# Side-chain substitutions in a minibinder for a bacterial lipoprotein

The target is an ABC-type transport auxiliary lipoprotein component domain-containing protein from Burkholderiaceae.

Target sequence: MNRRNVTLHTVLAAALVCLAGCSSPSPTFYALRADDGSAATSTAAPAVPTGAVALDVVVGPVTVPDMVDRPQIVTRNADNTIEMNEFARWAAPLKLDIGRVVAADLAQRLGAARVSTVDVGATTPPAWRVRVDITRIDSVLGDSVTIDAQWVVKPPGHAALTLGHTVAHEQVKSQDYGALVDAHDRALAAISADIAAAIRADHPTVGSATD

Starting binder sequence: SRERELRDRAMYLAADLAFYAKGPLHLELLRAVRELSGEDDARVVYDAILELLEKYPDDVFDEDLARQFREVFA

Backbone model:
């Protein structure tokens, strides 16, 4: 009778099954996307003047609420509980990705503007400066994204500051994180639109790097 | 005039300080810059902004900018 050998094979087989069960699923990483002007929503494309002179804009600092300043995508459930999903994550720090997207959206909306997120002093002409303080991000799967932003525009070489406040509310078109992130993109595009409008209104003759 | 130049310098630096400030100082400086926009007296501008910088010393982001502001009348 090989009871000892059967017991050893059973223990070894059980150990192998336990080892095979240690594999963890990989998370999905999401990045925000700027409005590049090629989407269907750009059919009323902004009038980019032929021969528009580039202007320099620097976006930063950008802040977000502490609750959402994490790798996990944070959502609010129907019962008002908060979910931090280990398997749906931001590909980069959210405030950095917001800054990048706002900069790209402003570049598109302001025509030939050069827009960056780093104030490194490399800009030779004076630059417009844009600060964005996100005070609320409320993300509900299959429902909506609301982004509440306070922003400041500082013209180059002037003490005058333009303060603004945008509350963007975007529907989430389906019950998945892809659609949720797309709604964040649209909310940030709405915020960028208000900032761009403020830049144009503050200086009607601005269409170039102000030097 | 020299007085107008000093007032404009103080306001320019204050706007930069407000723009980069952290925490409570950020909102306080934004309010002060807005309220002082019609103020012509450079010393009134200076004293108001300096008081805020000293109230929130840990919220100053750019210490070189704060030093330049303190030296406006030098």
């Amino acid at each position: 009778m090989n009871r000892r050998n059967v017991t050893l094979h059973t223990v070894l087989a059980a150990a192998l099954v336990c080892l095979a069960g240690c594999s963890s699923p990989s998370p999905t990483f999401y990045a925000l996307r700027a409005d590049d002007g090629s989407a269907a929503t750009s059919t009323a494309a902004p009038a980019v003047p032929t021969g528009a002179v580039a202007l320099d804009v620097v976006v930063g600092p950008v802040t977000v609420p502490d609750m959402v300043d994490r790798p996990q995508i944070v959502t609010r459930n129907a019962d008002n509980t908060i979910e931090m999903n280990e398997f749906a994550r931001w590909a980069a720090p959210l405030k950095l990705d917001i800054g990048r997207v706002v900069a790209a959206d402003l570049a598109q909306r302001l025509g030939a503007a050069r827009v960056s997120t780093v104030d490194v002093g490399a800009t030779t002409p004076p630059a417009w400066r844009v600060r964005v303080d996100i005070t609320r991000i409320d993300s509900v799967l299959g429902d909506s994204v609301t982004i509440d932003a306070q922003w400041v525009v500082k013209p180059p070489g002037h003490a005058a500051l333009t303060l603004g406040h945008t509350v963007a509310h975007e529907q989430v078109k389906s019950q998945d994180y892809g659609a949720l992130v797309d709604a964040h993109d649209r909310a940030l595009a709405a915020i960028s639109a208000d900032i761009a409008a403020a830049i144009r209104a503050d200086h009607p003759t601005v269409g170039s790097a102000t030097d | 005039s020299r007085e107008r130049e000093l007032r404009d310098r103080a306001m320019y630096l204050a706007a930069d300080l407000a723009f980069y400030a952290k925490g409570p100082l950020h909102l306080e400086l934004l309010r002060a810059v807005r309220e002082l926009s019609g103020e012509d007296d450079a010393r009134v501008v200076y004293d108001a902004i300096l008081e805020l910088l000293e109230k929130y010393p840990d919220d100053v982001f750019d210490e070189d900018l704060a030093r330049q502001f303190r030296e406006v009348f030098a």

All structures and binding effects here are predicted by computation, and none is measured experimentally.

## 1. H26S

Problem: His26, in the binder's second helix, lies against target Arg131 and hydrogen-bonds to it. What happens with serine there?

Solution: The mutant scores far below the start, which remains the working design. No reliable binding arrangement emerges. Serine is probably too short to replace the ring against the arginine.

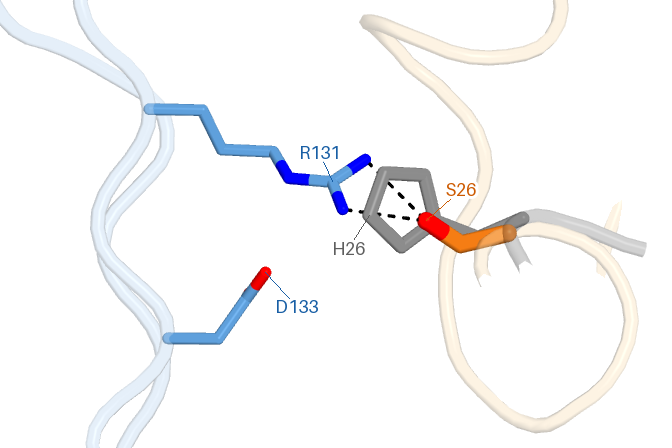
H26S near target Arg131 and Asp133, with the old side chain gray, the new one orange and target residues blue. Each close-up shows one of several predicted models, with close polar atoms joined by dashes; the text goes by what most predictions agree on, which may be fewer bonds.

## 2. L30F

Problem: Binder Leu30, also in helix 2, rests on target strand residues Val152 and Leu163. How does phenylalanine compare?

Solution: Predicted binding is much weaker, and the binder's placement becomes uncertain. Both side chains are hydrophobic, so the ring's size or shape is the likely difficulty.

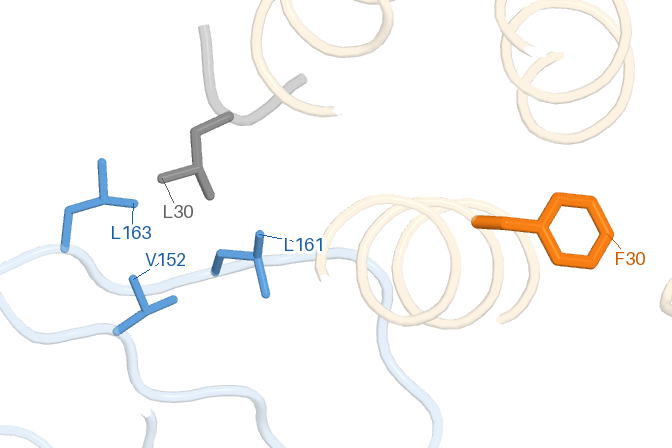
L30F overlaid on the earlier pose, with target Val152, Leu161 and Leu163.

## 3. H26E

Problem: Can glutamate take over from binder His26 as a partner for the positively charged target Arg131?

Solution: The substitution is predicted to be very harmful, leaving no well-defined complex. An opposite charge apparently cannot make up for the ring's packing and hydrogen bond.

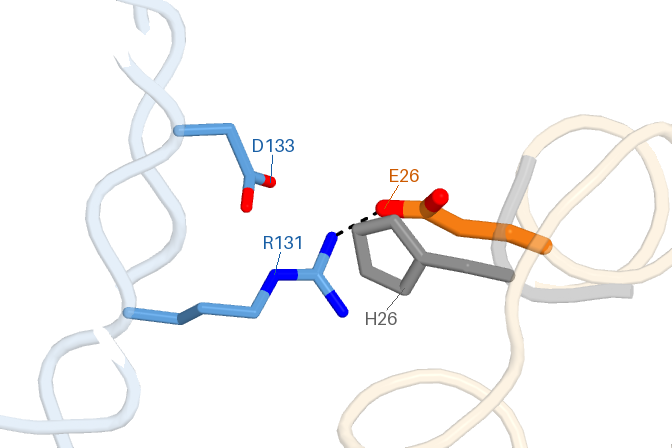
H26E beside target Arg131 and Asp133.

## 4. F61T

Problem: Phe61 sits in a binder loop and has no lasting contact with the target. Does threonine there matter?

Solution: This mutant scores above the start and becomes the working design. Thr61 has no lasting contact either, so the interface contacts do not explain the gain.

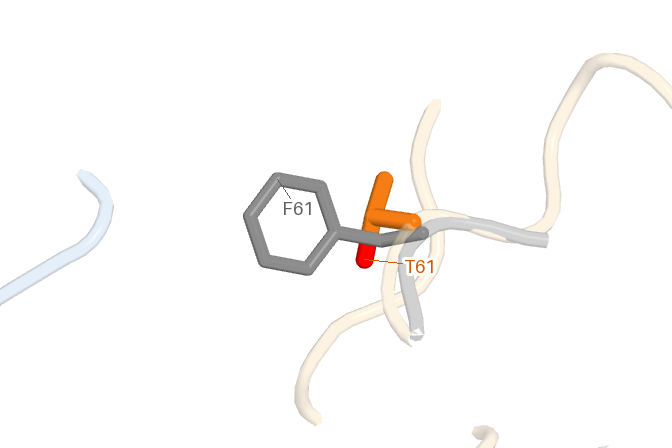
F61T, with no target residue near enough to draw.

## 5. D16K

Problem: Asp16, in the binder's first helix, forms a salt bridge with target Lys154. What does reversing its charge do?

Solution: The lysine mutant is far inferior by the score and cannot be placed reliably. It probably turns attraction to target Lys154 into repulsion.

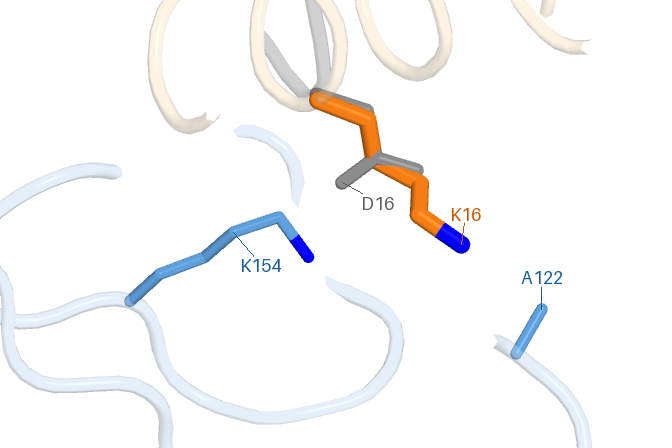
D16K overlaid on the earlier pose, with target Ala122 and Lys154.

## 6. Y20Q

Problem: Binder Tyr20, in helix 1, hydrogen-bonds to target Arg129. Can glutamine, which also forms hydrogen bonds, serve here?

Solution: Predicted binding is much weaker. Gln20 loses that bond and only grazes target Arg131, suggesting that tyrosine's long, rigid side chain holds its hydroxyl where it is needed.

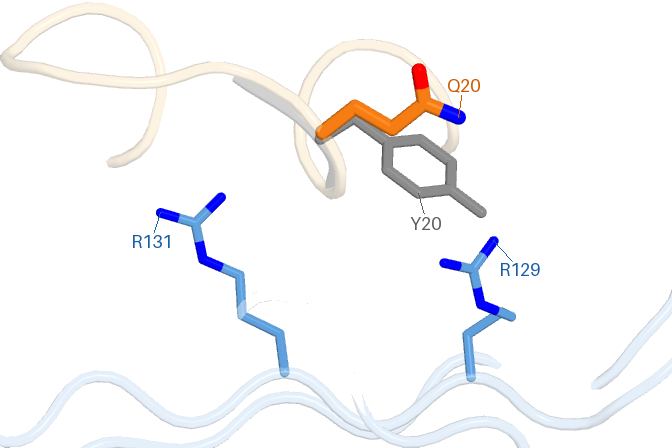
Y20Q with target Arg129 and Arg131.

## 7. F19W

Problem: Binder Phe19, in helix 1, nestles among target Arg129, Val130, Arg131, Val152 and Lys154, and its backbone hydrogen-bonds to Arg131. How does tryptophan fare?

Solution: It scores far below the working design, with no dependable bound position. The double ring may be too large for this closely surrounded site.

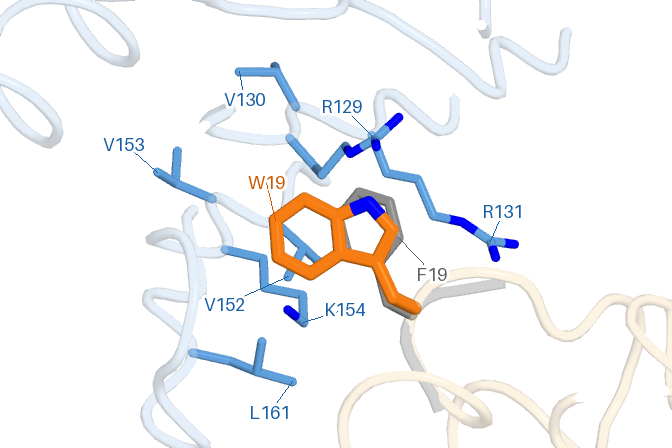
F19W overlaid on the earlier pose, among target residues including Arg129, Arg131, Val152 and Lys154.

## 8. H26Y

Problem: Binder His26 offers target Arg131 both a ring surface and a hydrogen bond. What if the ring is tyrosine's?

Solution: The substitution is predicted to be harmful, though less so than serine or glutamate. Tyr26 still lies against target Arg131 but hydrogen-bonds to target Asp133 instead. A ring seems to preserve part of histidine's role.

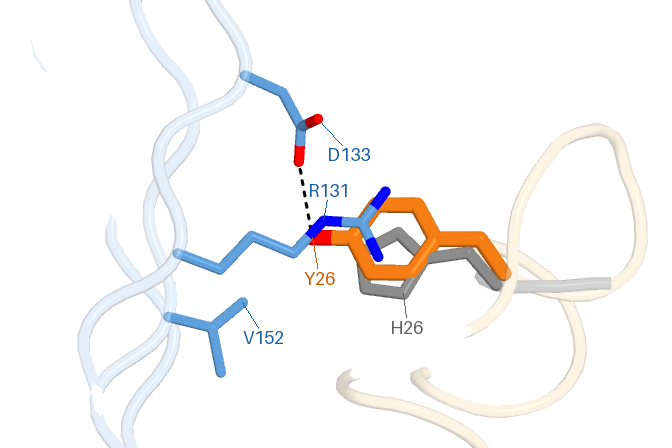
H26Y with target Arg131, Asp133 and Val152.

## 9. F19I

Problem: Binder Phe19 spans two target strands, touching Arg129 through Arg131 on one and Val152 and Lys154 on the other. What follows from putting isoleucine there?

Solution: Predicted binding is stronger, and the working design becomes F19I/F61T. Ile19 keeps the backbone hydrogen bond to target Arg131 and fits against target Val152, Lys154 and Leu161. Binder Ala15 gains contact with target Lys154, and binder Val33 with target Leu161, while binder Leu30 loses target Leu163. The smaller side chain may let the helices settle more snugly.

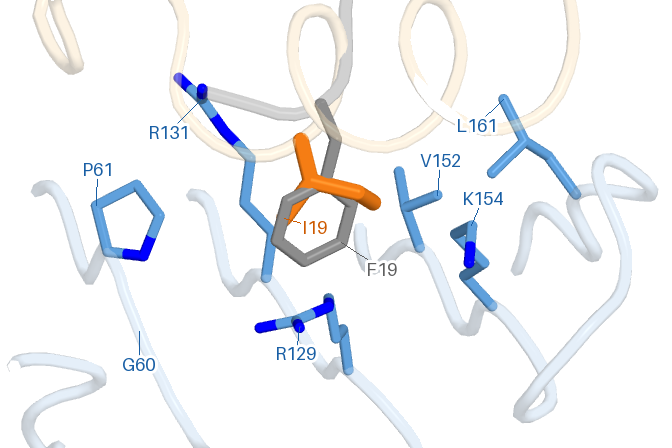
F19I among target residues including Arg131, Val152, Lys154 and Leu161.

## 10. A18E

Problem: Binder Ala18, in helix 1, only brushes target Arg131. What does a longer, negatively charged glutamate do?

Solution: By the score, the mutant is far inferior, and its docking is unresolved. Glutamate may crowd the interface or bury its charge near hydrophobic target residues.

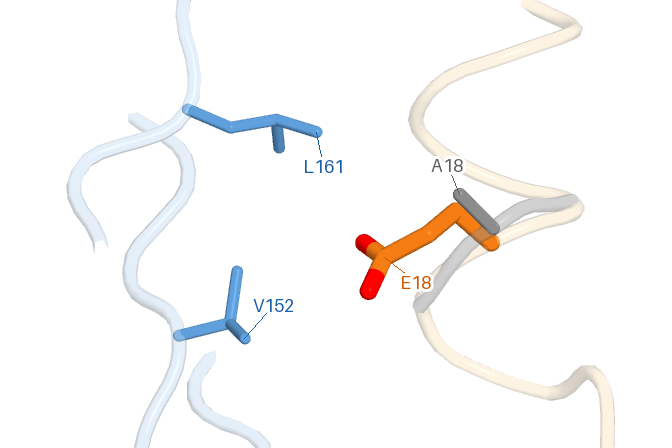
A18E overlaid on the earlier pose, with target Val152 and Leu161.

## 11. D16Q

Problem: In the working design, binder Asp16 now forms salt bridges with both target Arg129 and Lys154. Can neutral glutamine stand in?

Solution: The substitution is predicted to be very harmful and yields no trustworthy complex. An amide cannot form salt bridges, which probably accounts for the loss.

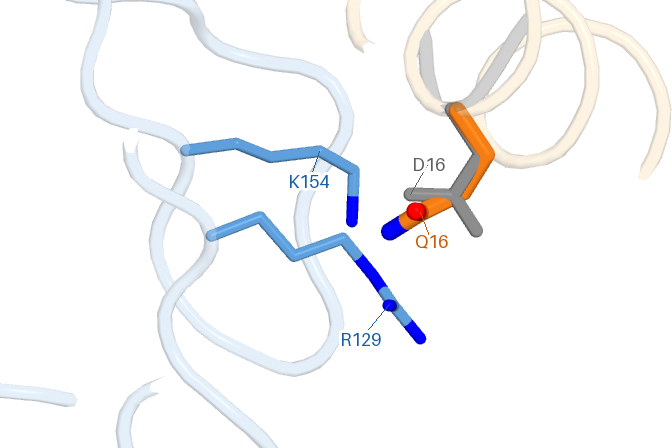
D16Q overlaid on the earlier pose, with target Arg129 and Lys154.

## 12. D16H

Problem: How does histidine compare with binder Asp16 as a partner for the same target pair, Arg129 and Lys154?

Solution: It scores far below the working design, without a clear binding mode. Lysine, glutamine and histidine all remove the negative charge, which points to that charge as the important feature.

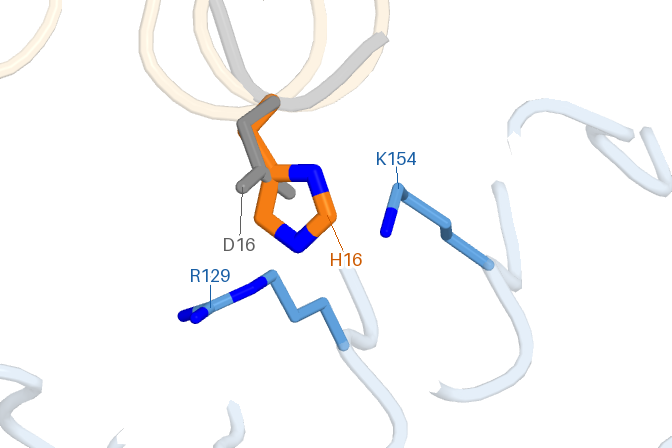
D16H overlaid on the earlier pose, with target Arg129 and Lys154.

## 13. A21Y

Problem: Binder Ala21, in the loop after helix 1, hydrogen-bonds through its backbone to target Arg131. What is the effect of tyrosine here?

Solution: Predicted binding is much weaker, and the binder's position is in doubt. The backbone bond needs no large side chain, and the ring may clash or distort the loop.

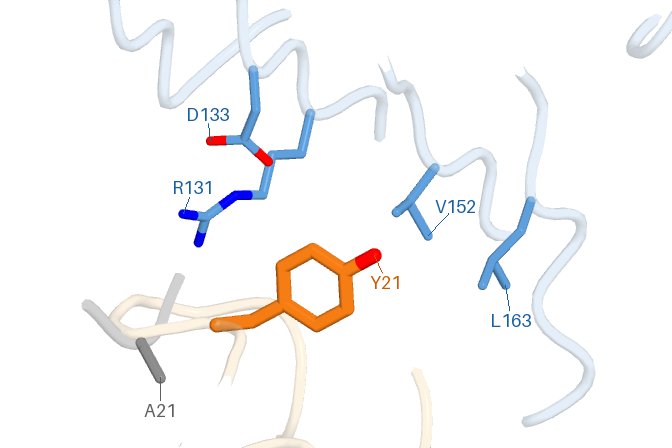
A21Y overlaid on the earlier pose, with target Arg131, Asp133, Val152 and Leu163.

## 14. V33L

Problem: Binder Val33, in helix 2, leans on target Leu161. How does leucine, one carbon larger, perform?

Solution: The mutant is inferior by the score. Leu33 makes only glancing contact with target Leu161, and binder Met11 loses its contact with target Ala159. The longer side chain may nudge the binder away from this target loop.

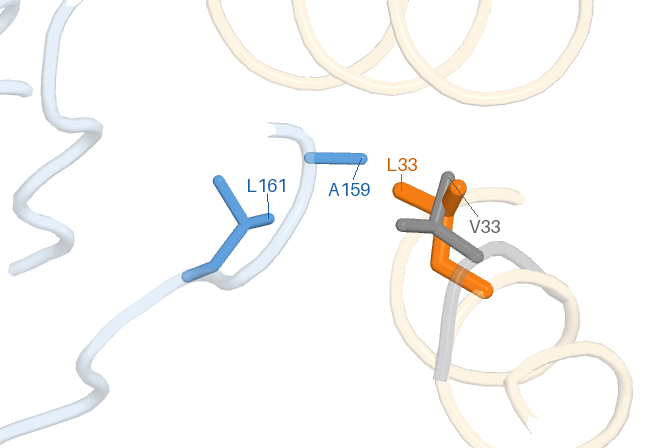
V33L with target Ala159 and Leu161.

## 15. M11W

Problem: Binder Met11, in helix 1, rests against target Ala159. What changes with tryptophan?

Solution: The mutant scores far below the working design. Trp11 still touches target Ala159, so the contacts alone leave the drop unexplained.

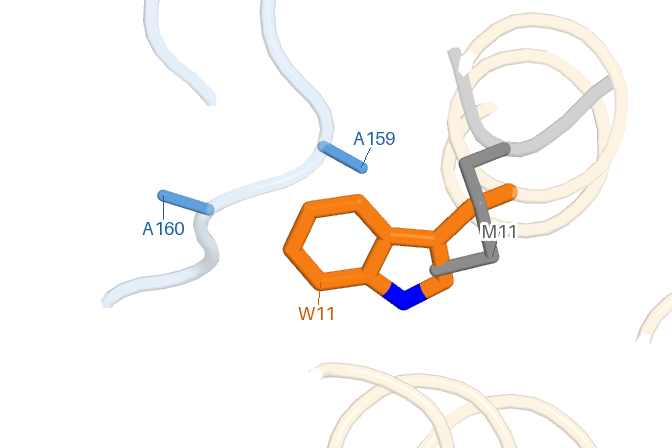
M11W with target Ala159 and Ala160.

## 16. Y12D

Problem: Binder Tyr12, in helix 1, lies against target Lys154, Gly157 and His158. What happens when aspartate replaces it?

Solution: Predicted binding is much stronger, and the substitution joins the working design. Asp12 forms a salt bridge with target Lys154, stays against Gly157 and hydrogen-bonds to the backbone of His158. A short carboxylate probably suits this lysine and the adjoining loop better than an aromatic ring does.

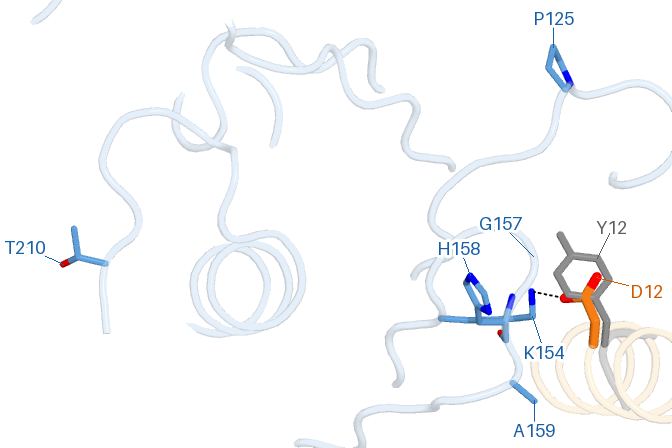
Y12D among target residues including Lys154, Gly157 and His158.

## The resulting design

The best design of the series is Y12D/F19I/F61T, which scores far above the start and has a confidently predicted interface.

Final binder sequence: SRERELRDRAMDLAADLAIYAKGPLHLELLRAVRELSGEDDARVVYDAILELLEKYPDDVTDEDLARQFREVFA

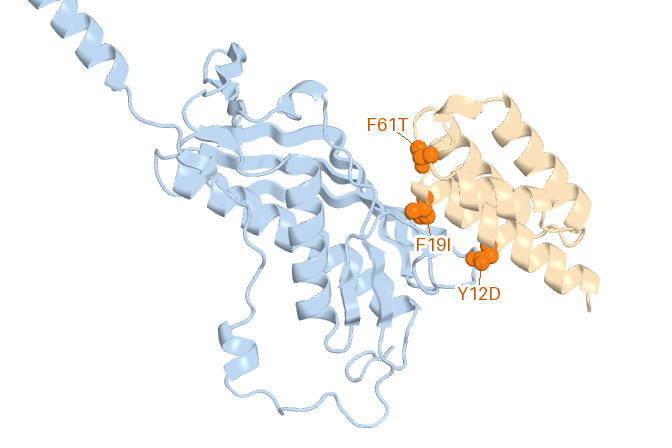
The final complex, with the target pale blue, the binder pale orange and the Y12D/F19I/F61T side chains as orange spheres.

## What does this target want from a binder?

The predictions favor negative charge at two places on binder helix 1: Asp12 facing target Lys154, and Asp16 facing target Arg129 and Lys154. They also favor polar rings against the arginines, with binder Tyr20 at target Arg129 and binder His26 at target Arg131. The latter arginine also bonds to the binder backbone at positions 19 and 21.

The hydrophobic contacts score best with moderately sized aliphatic side chains. Binder Ile19 and Leu30 cover target Val152, while binder Met11, Ala15 and Val33 meet the target loop carrying Ala159 and Leu161. Away from the interface, threonine is preferred to phenylalanine at binder position 61, for reasons that remain unclear.

The predictions argue against removing the charge at binder position 16, giving up the rings at 20 and 26, or adding bulk at 11, 19, 21, 30 and 33. Negative charge appears to help only where it fits, since glutamate at binder position 18 or 26 is predicted to be very harmful despite the nearby target Arg131.